Target, a bacterial metal-dependent hydrolase: MRTKRRKRLQTTDELKAAVGNWAAKIKARPKQIRVQRMGRKWASCSTNDRITFNSELFTQPYRFQEFVIVHELLHLKIPNHGKLFKSLLSAHLPEWKTITRRAALRLNERHTSSIR

Starting nanobody: QVQLVESGGGVVQPGRSLRLSCAASGFEDDDQLLGWYRQAPGKQRELVARIIIEDGETNYADSVKGRFTISRDNSKNTMYLQMNSLKPEDTAVYYCAALDLLSLEREYGHWGQGTQVTVSS

Folding the sequences together gives this model.
């Protein structure tokens, strides 16, 4: 994996292409991909293998977009965040903890740093 | 199940110190972002301090910089907030909070019940 900043995915078509590439590597294919605005989550996976991605994901750095894609594709195979899920996540994205912690700090600052 | 329990609150005079503790249980590993928030009467809940477990990077509200210090012990079970030079405006209920990094949630998912800090003469 390259350490240089990559251009973030900017369209639904680019997102679907990235999902297709990762689906081949992970050997897990969604039945449907949707993109819509979501208030509380970055993505969700239904029991019918539909993955819904938050449209706000297009504003996020490429590495976080990549994490969300891999995370949701793994849920097609593994329904929980147990040891197997984390082992496969680490195998595909060894830096996922750094990626997610940076993203959480950005999101929390946007949602919790203002007076509410 | 994740549980967060604050302790160490009380009534103190201005200029004195308190140390708050947050006992965290139910974590299987270190997949959490931890922080302290406070809510004064009639005000919105606000960030006080937070710590990134892996690298120890800290972040503070401007109103507490130089006076408050967030830390963890090496066992990863307890987070602390050392509050020095307390002022009446620090009077609030103090909460610890955790964000589960794998939930894809965009807000803190776990909150303690809070501990009261009152600074008055």
């Amino acid at each position: 994996m390259r350490t240089k900043r990559r251009k973030r995915l900017q369209t639904t078509d680019e997102l679907k292409a990235a999902v297709g590439n990762w689906a081949a590597k992970i050997k897990a294919r969604p039945k449907q991909i949707r993109v819509q605005r979501m208030g509380r989550k970055w993505a969700s996976c239904s029991t019918n293998d539909r993955i819904t991605f938050n449209s706000e994901l297009f504003t996020q750095p490429y590495r976080f977009q990549e994490f969300v894609i891999v995370h949701e594709l793994l849920h097609l195979k593994i329904p929980n965040h147990g040891k197997l899920f984390k082992s496969l996540l680490s195998a595909h994205l060894p830096e996922w903890k750094t990626i997610t912690r940076r993203a959480a700090l950005r999101l929390n600052e946007r949602h919790t740093s203002s007076i509410r | 199940q994740v549980q967060l329990v604050e302790s160490g609150g009380g009534v103190v005079q201005p200029g004195r110190s308190l140390r708050l503790s947050c006992a965290a249980s139910g974590f299987e590993d270190d997949d959490q972002l931890l922080g302290w928030y406070r809510q004064a009467p009639g005000k919105q809940r606000e960030l006080v301090a937070r710590i990134i477990i892996e690298d120890g990077e800290t972040n503070y509200a401007d109103s507490v910089k130089g006076r408050f210090t967030i830390s963890r012990d090496n066992s990863k079970n307890t987070m602390y907030l050392q509050m020095n030079s307390l002022k009446p405006e620090d009077t609030a209920v103090y909460y610890c909070a955790a964000l589960d990094l794998l939930s894809l949630e965009r807000e803190y998912g776990h909150w303690g019940q809070g501990t009261q800090v009152t600074v008055s003469s």

The site combines a target loop around Arg40 to Trp42, a cleft lined by Phe67, Val68, His71 and Trp96, and a basic patch formed by Lys86, Lys97 and Arg101. The nanobody's CDR3 runs along the loop and into the cleft, while CDR1 and CDR2 face the patch. Numbering is sequential along each chain and follows no antibody scheme. All structures here, and all gains, losses and ties, are computed rather than measured.

The first step, glutamine 32 to aspartate with tyrosine 108 to threonine, is predicted to be indistinguishable from the start. Binder Asp32 gains a salt bridge to target Arg101, while the shorter Thr108 loses target Asn108, so the effects may cancel. The start remains the reference, the best design so far, on which each step is built.

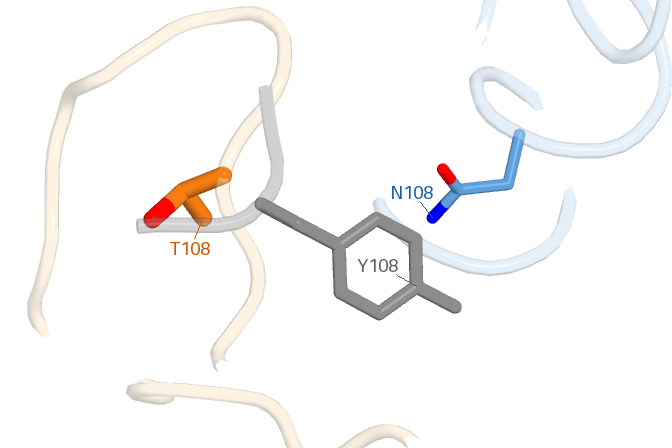
Tyrosine 108 to threonine beside target Asn108, with the old side chain gray, the new one orange and the target blue. In every panel, a dashed line is a polar contact in that particular model; a bond that most other predictions lack is treated as absent in the text.

With leucine 99 to lysine and arginine 106 to methionine, the nanobody is modelled to bind more tightly. Binder position 99 shifts from target Ala104 to Leu107. Met106 gives up the arginine's bonds to target Glu56 and Met38, but still lies along Arg40, Lys41 and Trp42 and keeps its backbone hydrogen bond to Arg40. A neutral chain may suit that basic loop better, though either edit could be responsible. Both enter the reference.

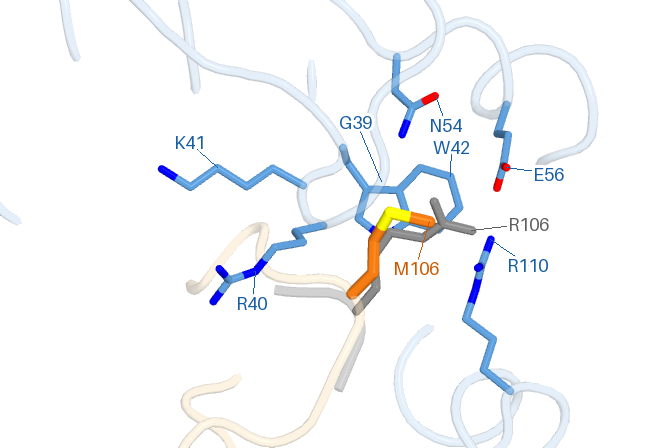
Arginine 106 to methionine near target Arg40, Lys41, Trp42 and Glu56.

For leucine 101 to glutamine with methionine 106 to tryptophan, we'd expect weaker binding than the reference's. Binder Gln101 hydrogen-bonds to target Thr100, and the tryptophan spreads to target Gly39, Leu107 and His111. However, binder Lys99 and Tyr108 both lose target Leu107, so the large ring may gain its contacts at its neighbours' expense.

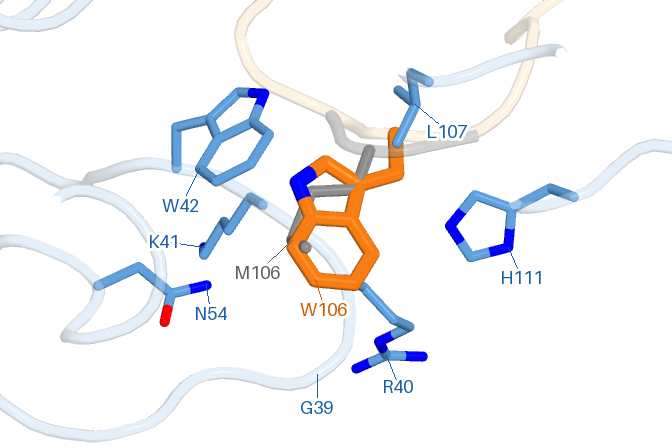
Methionine 106 to tryptophan among target Arg40, Trp42, Leu107 and His111.

Predicted affinity for glutamate 54 to aspartate with leucine 104 to tyrosine shows a steep decline. Binder Asp54 keeps a salt bridge to target Lys97 but loses Arg101. Tyr104 retains the leucine's contacts with target Ala43, Phe67, Val68, His71 and Glu72, and even adds hydrogen bonds. Those contacts hardly explain the drop, though a bulky, polar ring may strain this pocket.

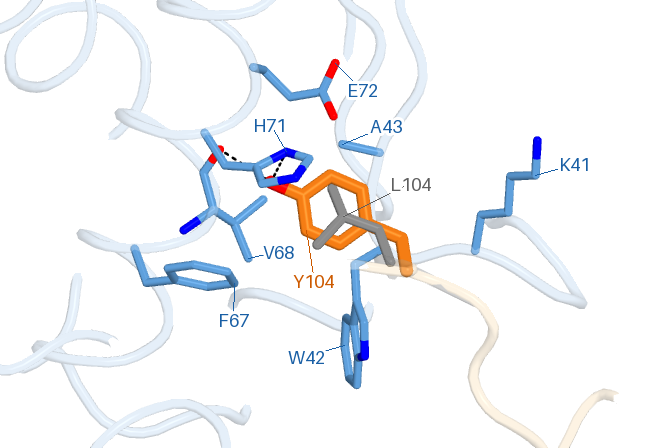
Leucine 104 to tyrosine among target Trp42, Phe67, Val68 and His71.

Glutamate 54 to aspartate, now with aspartate 55 to threonine, is predicted to be tighter than the reference. Here binder Asp54 bridges to both Lys97 and Arg101 on the target, and Thr55 replaces a salt bridge to Arg101 with packing. One acid may be enough at this turn. Both edits are carried forward, and the result points to the tyrosine as the likelier problem in the previous step.

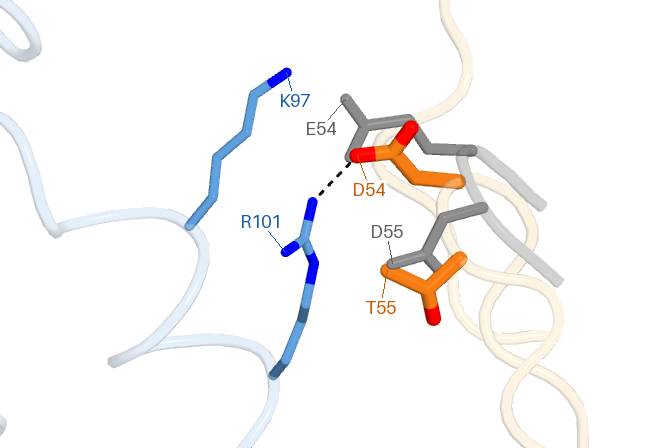
Glutamate 54 to aspartate and aspartate 55 to threonine beside target Lys97 and Arg101.

With leucine 101 to isoleucine and leucine 104 to phenylalanine, modelled binding is far looser. Binder Ile101 nearly lets go of target Thr100, while Phe104 keeps the pocket contacts and adds target Trp42. This ring has no hydroxyl, which suggests a problem of size or shape, although the isoleucine may share the blame.

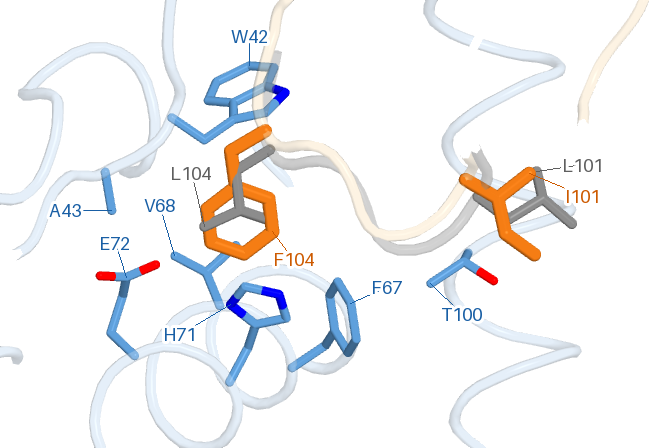
Leucine 104 to phenylalanine and leucine 101 to isoleucine, with target Trp42, Phe67, His71 and Thr100.

For aspartate 31 to tyrosine with leucine 104 to tyrosine, we'd expect weaker binding. Binder Tyr31 trades salt bridges to target Lys86 and Lys97 for packing and hydrogen bonds around Trp96, Lys97 and Thr100. Tyr104 this time leaves the pocket and rests against target Lys41. Either the lost charge pairing or the vacated pocket could account for the result.

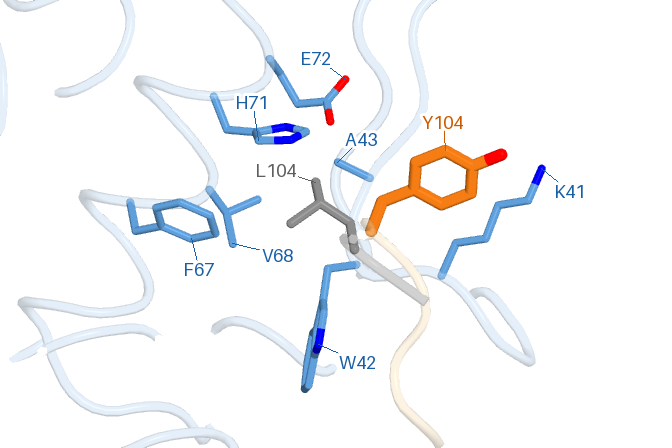
Leucine 104 to tyrosine with target Lys41, Trp42, Phe67 and His71.

Computed affinity for glutamate 28 to threonine with isoleucine 52 to leucine shows no real departure from the reference. Binder position 28 has no lasting contact either way, and both isomers at 52 lean on target Arg101. Neither edit is kept.

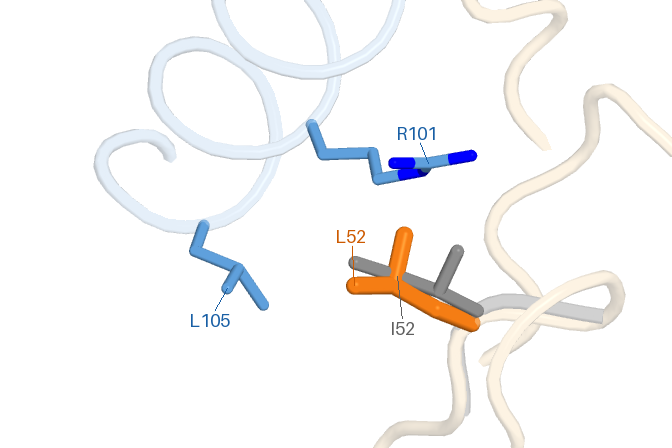
Isoleucine 52 to leucine beside target Arg101 and Leu105.

Isoleucine 52 to leucine, isoleucine 53 to valine and glutamate 107 to glycine together come out tighter in the prediction. Binder Leu52 now reaches target Leu105 as well as Arg101, while Val53 stays off the interface. Gly107 sheds the glutamate's links to target Arg40 and Ser113, and neighbouring Met106 picks up target His111. Perhaps glycine lets CDR3 settle differently, but no edit is isolated. All three join the reference.

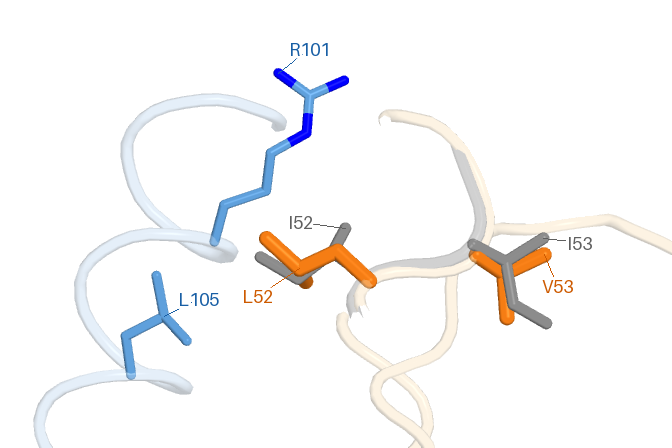
Isoleucine 52 to leucine and isoleucine 53 to valine, with target Arg101 and Leu105.

With glutamate 28 to threonine and leucine 33 to valine, the nanobody is modelled to bind much like the reference, which stays. Binder position 28 again sits clear of the target, and the smaller Val33 still covers target Ala104.

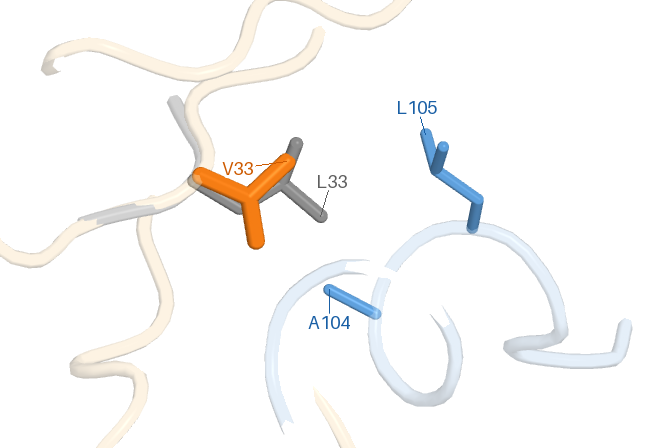
Leucine 33 to valine beside target Ala104 and Leu105.

For glutamate 105 to serine, tyrosine 108 to phenylalanine and glycine 109 to aspartate, we'd expect binding on par with the reference. Binder Ser105 only grazes target Lys41, where the glutamate packed, Phe108 holds target Leu107 as the tyrosine did, and Asp109 finds no partner. Both the acid at 105 and the hydroxyl at 108 look dispensable.

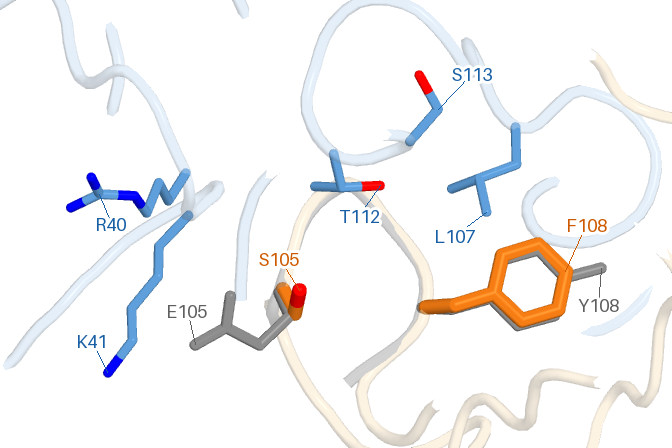
Tyrosine 108 to phenylalanine and glutamate 105 to serine, with target Arg40, Lys41 and Leu107.

Predicted affinity for aspartate 31 to glycine with leucine 104 to phenylalanine declines. Binder Gly31 cannot pair with target Lys86 and Lys97. Phe104 slides toward target His75 and away from Ala43, Phe67 and Val68, again suggesting that a ring fits poorly where the leucine sat.

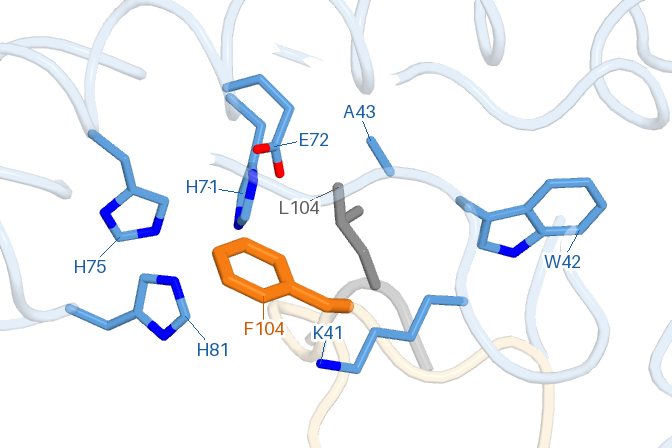
Leucine 104 to phenylalanine among target Ala43, His71, Glu72 and His75.

Aspartate 31 to tryptophan, leucine 102 to phenylalanine and glutamate 105 to glutamine give a design predicted to be looser. Binder Trp31 lies against target Trp96, Lys97 and Arg101 but forfeits the salt bridges. Phe102 gains target Phe85 and Leu89 while losing Phe67, and Gln105 draws back from target Lys41. Extra aromatic surface apparently does not repay these losses.

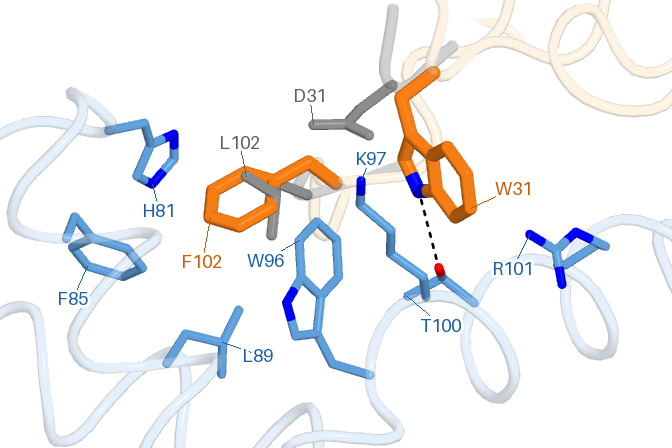
Leucine 102 to phenylalanine and aspartate 31 to tryptophan, with target Phe85, Leu89, Trp96 and Lys97.

With leucine 33 to valine and glutamate 105 to serine, modelled binding is about the same as the reference's. Binder Val33 keeps target Ala104, and Ser105 merely brushes the target loop. Both edits again seem tolerated, but neither is adopted.

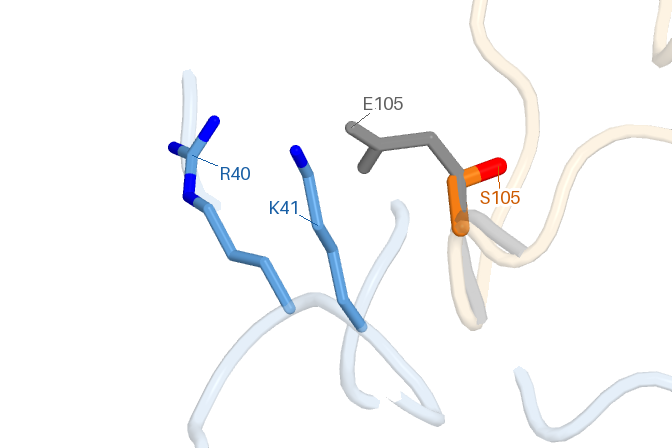
Glutamate 105 to serine beside target Arg40 and Lys41.

For aspartate 54 to asparagine with leucine 104 to glycine, we'd expect weaker binding. Binder Asn54, similar in shape but uncharged, loses target Arg101. Gly104 preserves the backbone hydrogen bond to target Trp42 but puts nothing in the pocket. Either loss could matter.

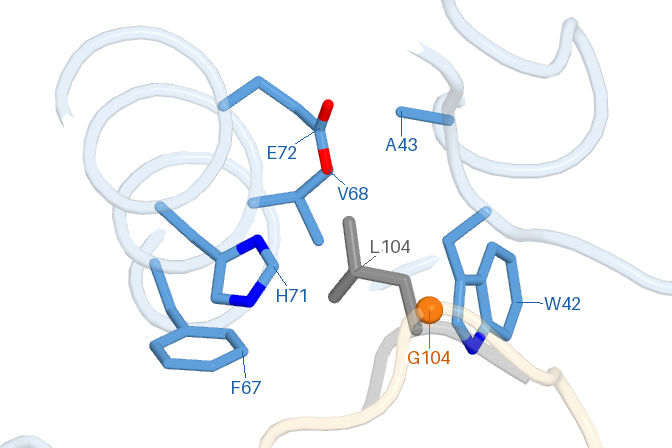
Leucine 104 to glycine among target Trp42, Phe67, Val68 and His71.

Computed affinity for aspartate 29 to tryptophan with leucine 102 to histidine falls below the reference's. Binder Trp29 loses the salt bridge to target Lys86 and finds no replacement. His102 hydrogen-bonds to that lysine but gives up target Phe67, plausibly a poor exchange in a largely hydrophobic cleft.

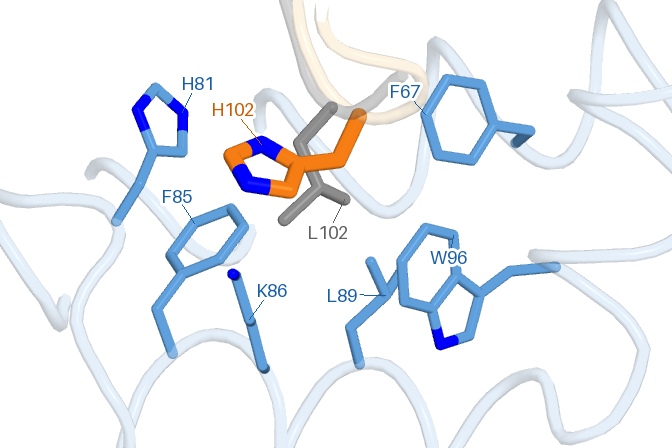
Leucine 102 to histidine among target Phe67, His81, Lys86 and Trp96.

Leucine 33 to phenylalanine, arginine 50 to glycine and leucine 102 to phenylalanine are together predicted to loosen binding. Binder Gly50 loses the arginine's packing and hydrogen bond at target Leu105, although binder Phe33 and Asn59 now touch that residue. Phe102 once more gains target Phe85 and Leu89 and loses Phe67. The cost cannot be assigned to one edit.

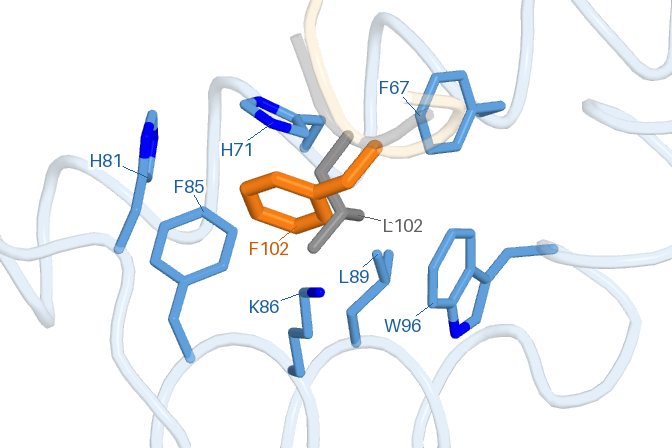
Leucine 102 to phenylalanine among target Phe67, Phe85, Leu89 and Trp96.

The best design is the reference set at the ninth step, predicted to bind far better than the start. It carries Leu52, Val53, Asp54, Thr55, Lys99, Met106 and Gly107.

Final nanobody: QVQLVESGGGVVQPGRSLRLSCAASGFEDDDQLLGWYRQAPGKQRELVARILVDTGETNYADSVKGRFTISRDNSKNTMYLQMNSLKPEDTAVYYCAAKDLLSLEMGYGHWGQGTQVTVSS

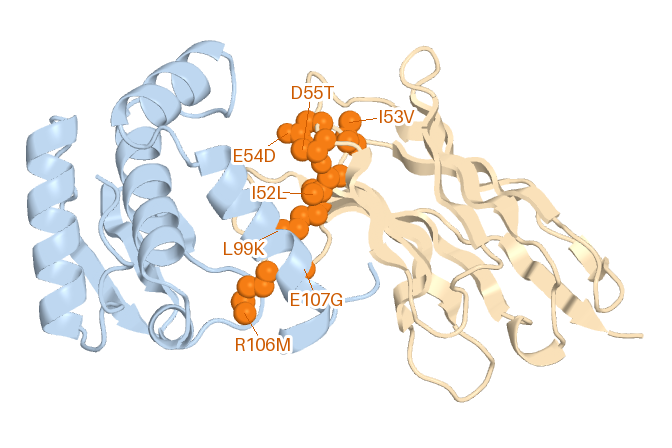
The final complex, with the target pale blue, the binder pale orange and side chains that differ from the start as orange spheres.

The predictions favor a binder anchored by leucines at 102 and 104, both touching target Phe67, with backbone hydrogen bonds from CDR3 to target Arg40, Trp42 and His71. Every step that replaces either leucine, whether with a ring or with glycine, fares worse, though always alongside other edits. Around that core, they favor acids at binder positions 29, 31 and 54, facing target Lys86, Lys97 and Arg101. The best design also places binder Arg50 and Leu52 against target Leu105, a threonine at 55 against target Arg101, and a flexible, neutral methionine at 106 along the target's basic loop.

Binder positions 28, 33, 105 and 108 appear to tolerate modest changes. The things to avoid are aromatic rings in place of the anchoring leucines or Met106, an empty pocket at 104, and the loss of those three acids, even when the replacement seems to touch more of the target.